# A nanobody interface with an Actinomycetes ATPase

The starting design was a 117-residue nanobody (VHH) against an Actinomycetes ATPase, of which the sequence below may be one domain.

Target: MGTVAAIGTRTGVCGLALAGVDVLVAEDPDAVRRAWRTLPATVALVLLTPEAAEALGDAVTAPATDRPLTVVLPS

Starting design: QLQLVESGGGLVQAGGSLRLSCTASGSTIWMGWFRQGPGKEREFVASIIDSGGNTYYVDSVKGRFTISRDNAKNTLYLQMNSLKSEDTAVYYCAAIVYSGGSYHVHWGKGTRVTVSS

Predicted starting complex, target first:
């Protein structure tokens, strides 16, 4: 079973905290990186706010077979 | 207020096909399908961002389901082929909009798919 997670500031992602999406609130880049490292193995797709994507950088958000797919939400 | 209207559910025999549709009343930045089977939690099925360039699928449906979107009509589709009994569920359309500095998810009322063997 694959799930969806979202990472971003509380203000940005609080509206995603309904059924079917696991919301990981992270208010700064270090918190974003910690949230990324703690993602359960069942997560298939990660929705990232632009700030969260910037904190993780291209090396993490680029497509790769050993990590979940990522989508950067436009604003 | 954003509104999502699903259609296309029904009863189908195993191995058959169905096409689900979801029309949004306005622009969205992300759309997707979730499903909830009997006695189970709602789970992600597939999603799409922009005009069909970036699609994502849960492993259990890869190769059998195809998500697509017609941006001019604000309509999301899910083509479901080679259906199995474990695909039986209420399928929900979901959409994300951005307003007021926040992302908001909206859900449709669902469309029921029953796969008989």
């Amino acid at each position: 079973m694959g799930t969806v997670a979202a990472i971003g500031t509380r203000t940005g992602v609080c509206g995603l905290a309904l059924a079917g999406v696991d919301v990981l609130v992270a208010e700064d880049p270090d918190a974003v990186r910690r949230a990324w490292r703690t993602l359960p193995a069942t997560v298939a797709l990660v929705l990232l706010t632009p700030e969260a994507a910037e904190a993780l950088g291209d090396a993490v958000t680029a497509p790769a077979t050993d990590r979940p797919l990522t989508v950067v939400l436009p604003s | 207020q954003l509104q999502l209207v699903e259609s296309g559910g029904g009863l189908v025999q195993a191995g058959g096909s169905l096409r689900l549709s979801c029309t949004a009343s306005g622009s969205t930045i992300w759309m997707g399908w979730f499903r909830q089977g009997p006695g189970k939690e709602r789970e992600f099925v597939a999603s799409i961002i922009d005009s069909g360039g970036n699609t994502y699928y849960v492993d259990s449906v890869k190769g059998r389901f195809t998500i697509s979107r017609d941006n001019a009509k604000n309509t999301l589709y899910l083509q479901m082929n080679s259906l199995k009994s474990e695909d039986t569920a209420v399928y929900y359309c979901a959409a994300i909009v951005y307003s007021g500095g926040s992302y908001h998810v909206h859900w449709g009322k669902g469309t029921r798919v029953t796969v008989s063997s």

All structures and binding effects here were computed, not measured, and may be mistaken. Numbering runs sequentially along each chain, with no antibody scheme.

The binder's CDR3 loop lay along the target's helical residues T11, G12 and L16 and reached its C-terminal tail, L73 to S75. Binder F34, F44, I49 and Y56 covered a strand face made of target V4, L45, L69 and V71. Binder I29, E43 and W107 rested on target P74, M1 and A19, respectively.

Every mutation was in the binder. Each variant was built on and compared with the reference, meaning the best design up to that point.

## The strand face and the site between helix and tail

The S47K variant was predicted to bind far less tightly than the starting design. Binder S47 had only grazed target L45, and with lysine the complex could not be modelled reliably. A long, charged side chain probably fitted poorly against this hydrophobic strand.

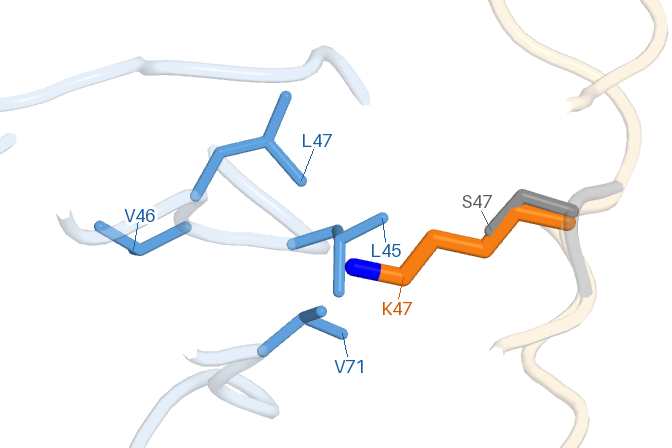
S47K overlaid on the reference pose near target L45, L47 and V71, with the old side chain gray, the new one orange and target residues blue. The close-ups each come from a single predicted structure, whose polar contacts are dashed; the discussion ignores those that don't recur across predictions.

The predicted outcome of Y103W was a loss of binding. Binder Y103 had packed against target G12, L16, T49, L73 and P74, made a backbone-to-backbone hydrogen bond with G12, and hydrogen-bonded to the backbone of L73 and P74. The variant had no dependable placement. Tryptophan is larger and lacks the hydroxyl, so it probably could not bridge helix and tail in the same way.

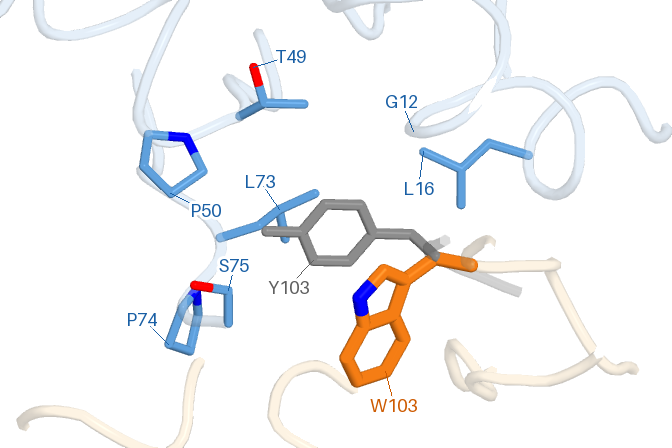
Y103W overlaid on the reference pose among target G12, L16, T49, L73 and P74.

For S47V+H104Q, computed binding was down. Binder S47 had brushed target L45, and binder H104 had brushed target G15 and L16. The variant's position on the target was uncertain, and neither mutation could be blamed separately. The starting design remained the reference.

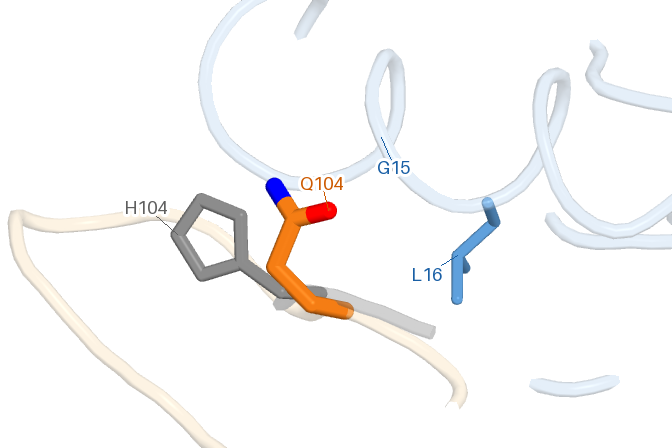
H104Q beside target G15 and L16.

## The CDR2 side

In the D50T variant, the modelled association with the target was stronger, and it became the reference. Neither aspartate nor threonine held a steady target contact. Elsewhere, binder W30 gained packing with target L73 and binder I49 with target P74, while binder E43 and W107 lost target M1 and A19. The benefit was presumably indirect, perhaps because a neutral, branched residue changed how the loop sat.

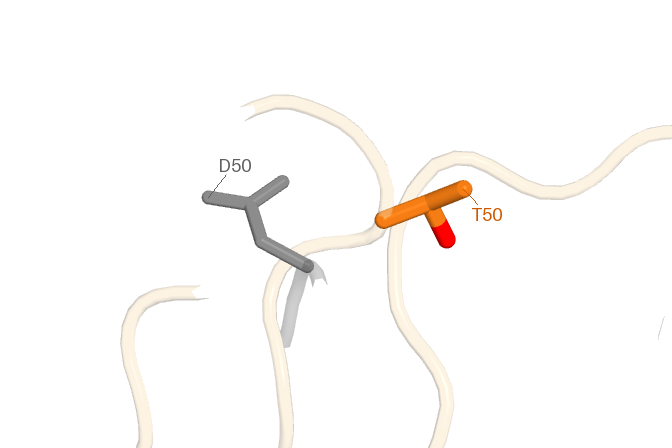
D50T, with no target residue near enough to be drawn.

The I49M variant was predicted to bind about as tightly as the reference and was not kept. Both side chains lay against target V71 and P74, suggesting that either hydrophobic shape served. Binder I29 gained target L73 as binder W30 and I96 lost it. Binder F44 added packing with target V4 and a backbone hydrogen bond with target G2, without net benefit.

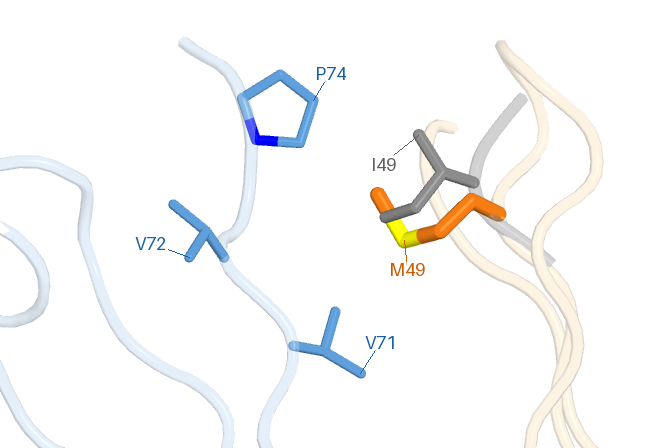
I49M beside target V71, V72 and P74.

## Packing around target L73 and P74

The computed outcome of I96F was a large loss of binding. Binder I96 had touched both target L16 and L73, whereas the phenylalanine variant yielded no trustworthy complex. Since both residues are hydrophobic, the likely problem was fitting a rigid, bulkier ring between the two leucines.

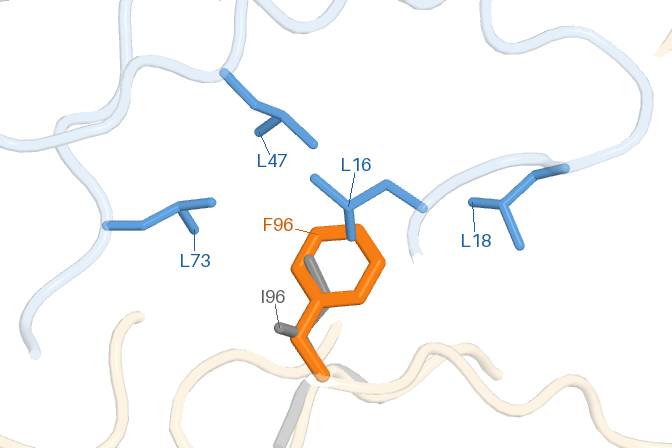
I96F overlaid on the reference pose among target L16, L18, L47 and L73.

For Y103L, predicted binding was sharply down. The tyrosine had linked target G12 and L16 with T49, L73 and P74, and the leucine variant could not be placed with confidence. Leucine has neither a flat ring nor a hydroxyl, so hydrophobicity alone seemed insufficient here.

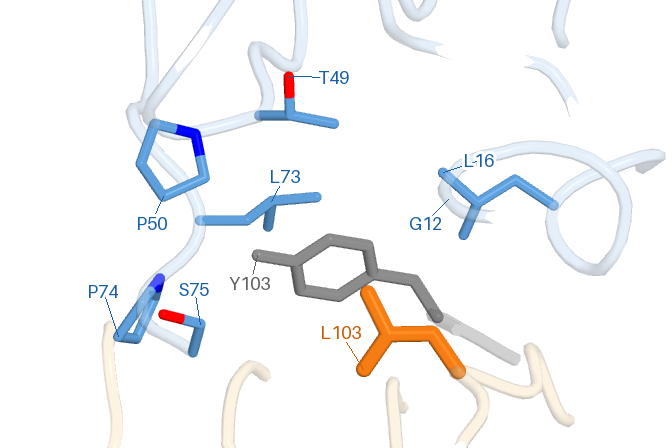
Y103L overlaid on the reference pose among target G12, L16, T49, L73 and P74.

In the I49K variant, binding was expected to be far weaker than in the reference. Binder I49 had covered target V71 and P74, and no reliable arrangement emerged with lysine. Methionine, also long and flexible, had been tolerated, which pointed to the cost of putting a charge on this nonpolar patch.

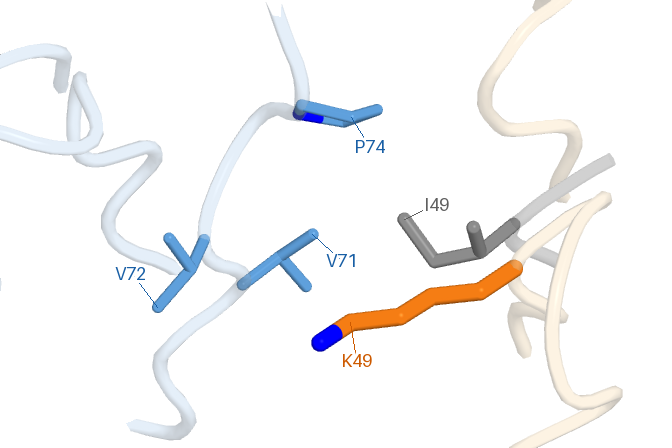
I49K beside target V71, V72 and P74.

The I96Y+Y103W variant was predicted to bind far less tightly than the reference. Both original residues had contacted target L16 and L73, and the new contacts could not be established. Two larger rings may have crowded the same region, in keeping with I96F and Y103W alone, although I96Y was not isolated. The D50T design stayed the reference.

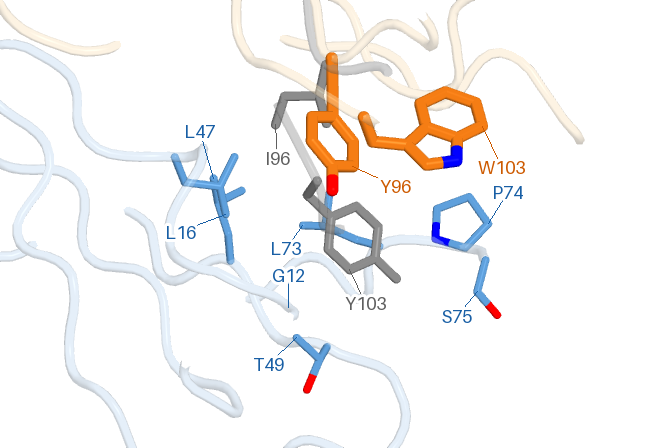
I96Y+Y103W overlaid on the reference pose among target G12, L16, L47, L73 and P74.

## Tyrosines facing target S75 and V71

The modelled outcome of Y98F was no real change in binding, and it was not carried forward. Either ring rested on target S75, so the hydroxyl appeared dispensable. Binder I49 lost its contact with target P74, and binder I96 its contact with target L73, at no evident cost.

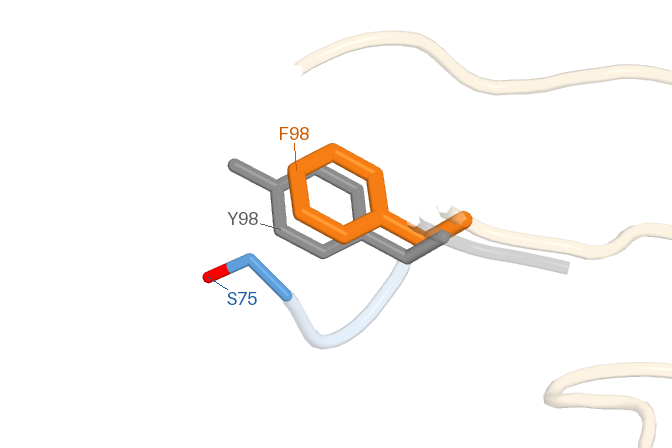
Y98F beside target S75.

For Y56F, computed binding was down, so the tyrosine stayed. Binder Y56 had packed against target V71, while phenylalanine reached both L69 and V71. These contacts did not explain the loss. The hydroxyl apparently mattered here despite having no steady hydrogen bond to the target.

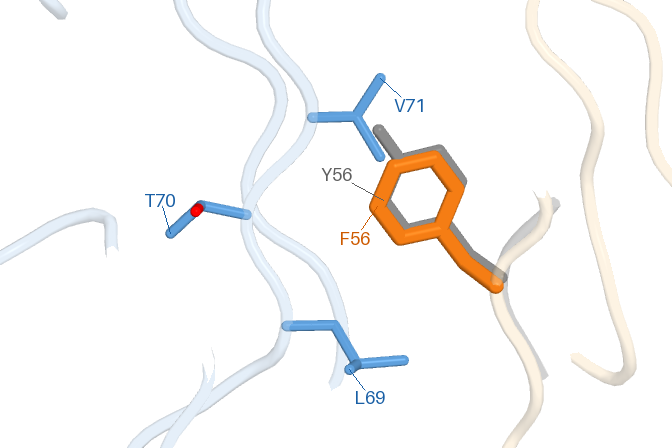
Y56F beside target L69, T70 and V71.

## CDR3 along the target helix

In the G101R+H104F variant, predicted binding was far stronger, and this design became the reference. Binder position 101 only skimmed target T11 and G12, before and after. Binder H104 had lightly touched target G15 and L16, whereas F104 packed against G15. Binder V105 also traded target L18 for A19, and binder I96 lost target L16.

Glycine leaves a helix backbone exposed, and a flat, nonpolar ring can lie against it. That offered a plausible explanation, but this variant alone could not divide the credit between the mutations.

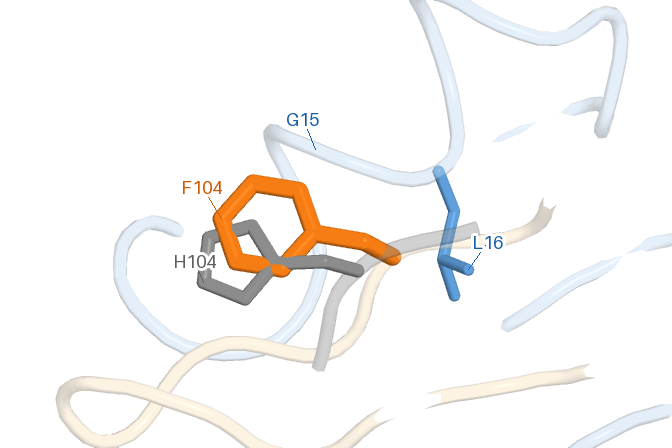
H104F beside target G15 and L16.

The V105M variant was predicted to bind more tightly than the reference and replaced it. Valine had contacted target L16 and A19, while methionine kept A19 and extended to V21. Binder I96 regained target L16. The longer, flexible side chain probably reached hydrophobic surface that valine could not.

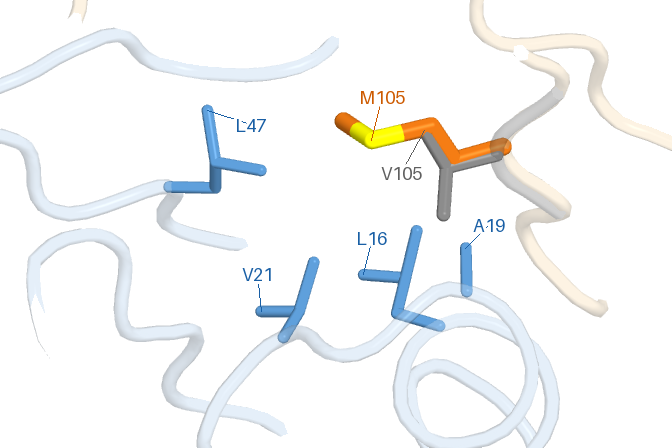
V105M among target L16, A19, V21 and L47.

## Contacts with the target tail and T11

The computed outcome of I49M on this newer reference was again no real change in binding, and isoleucine was retained. Binder I49 now lay against target P74 alone, and methionine added V71. Binder I96 gained target L47, while binder W30 lost target L73. As before, the position seemed to accept either nonpolar side chain.

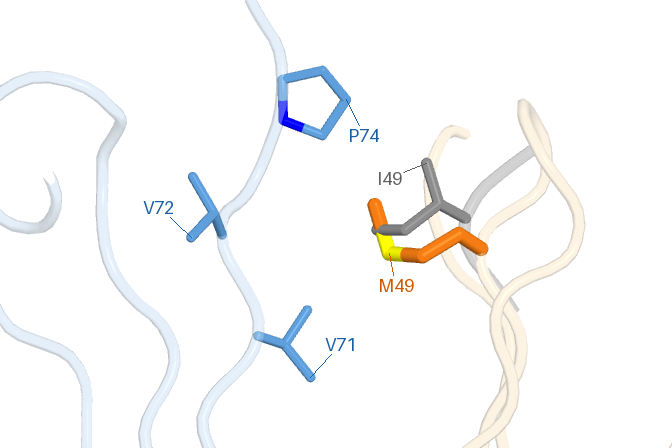
I49M near target V71, V72 and P74.

For Y98I+R101G, predicted binding was flat, and neither mutation was kept. Binder I98 met target S75 as tyrosine had, and binder G101 grazed target T11 and G12 as arginine had. Binder F104 gained target L18. The apparent dispensability of arginine suggested that H104F had supplied most of the earlier paired gain, although the two mutations here could have offset each other.

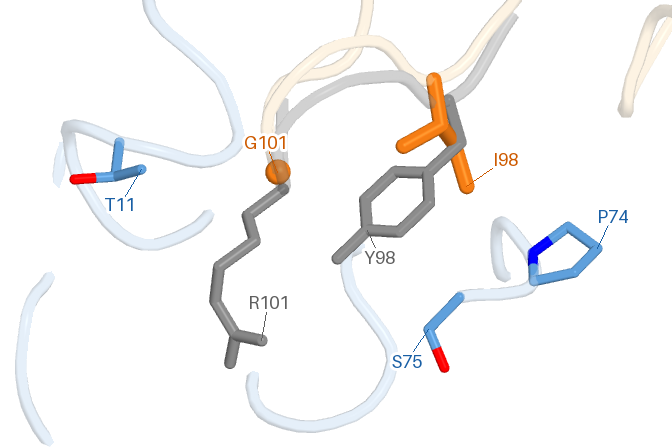
Y98I+R101G near target T11, P74 and S75.

In the R101K variant, modelled binding was about as strong as in the reference, which was retained. Lysine, like arginine, made only glancing contact with target T11 and G12. Together with the glycine result, this suggested that the side chain at binder position 101 contributed little.

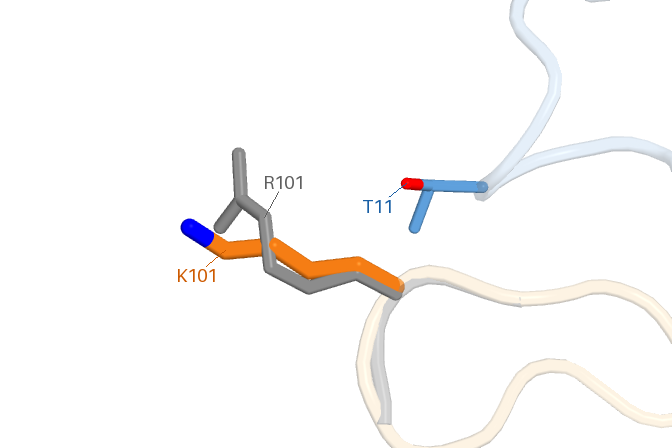
R101K beside target T11.

## The whole interface

The best design overall carried D50T+G101R+H104F+V105M. It was predicted to bind far better than the starting design, and its interface was modelled with confidence.

Final design: QLQLVESGGGLVQAGGSLRLSCTASGSTIWMGWFRQGPGKEREFVASIITSGGNTYYVDSVKGRFTISRDNAKNTLYLQMNSLKSEDTAVYYCAAIVYSGRSYFMHWGKGTRVTVSS

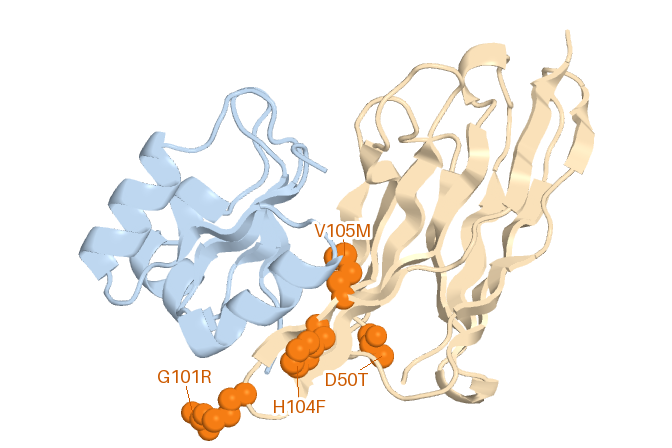
The final complex, with the target pale blue, the binder pale orange and the side chains that differ from the start shown as orange spheres.

## What this target wants from a binder

The predictions favored a CDR3 that joined the target's helix to its tail. Tyrosine was preferred at binder position 103, where it combined packing with hydrogen bonds to the backbone of target L73 and P74. Isoleucine suited binder position 96, between target L16 and L73. Along the helix, the favored designs placed a nonpolar ring, binder F104, over target G15 and a long hydrophobic chain, binder M105, against target A19 and V21.

On the CDR2 side of the binder, the predictions favored isoleucine or methionine at 49, tyrosine over phenylalanine at 56, and threonine over aspartate at 50, even without direct contact there. Binder positions 98 and 101 appeared permissive among the residues tried.

The binder changes to avoid, according to the predictions, were lysine at 47 or 49 beside the target's hydrophobic strands, an aromatic ring at 96, and leucine or tryptophan in place of Y103.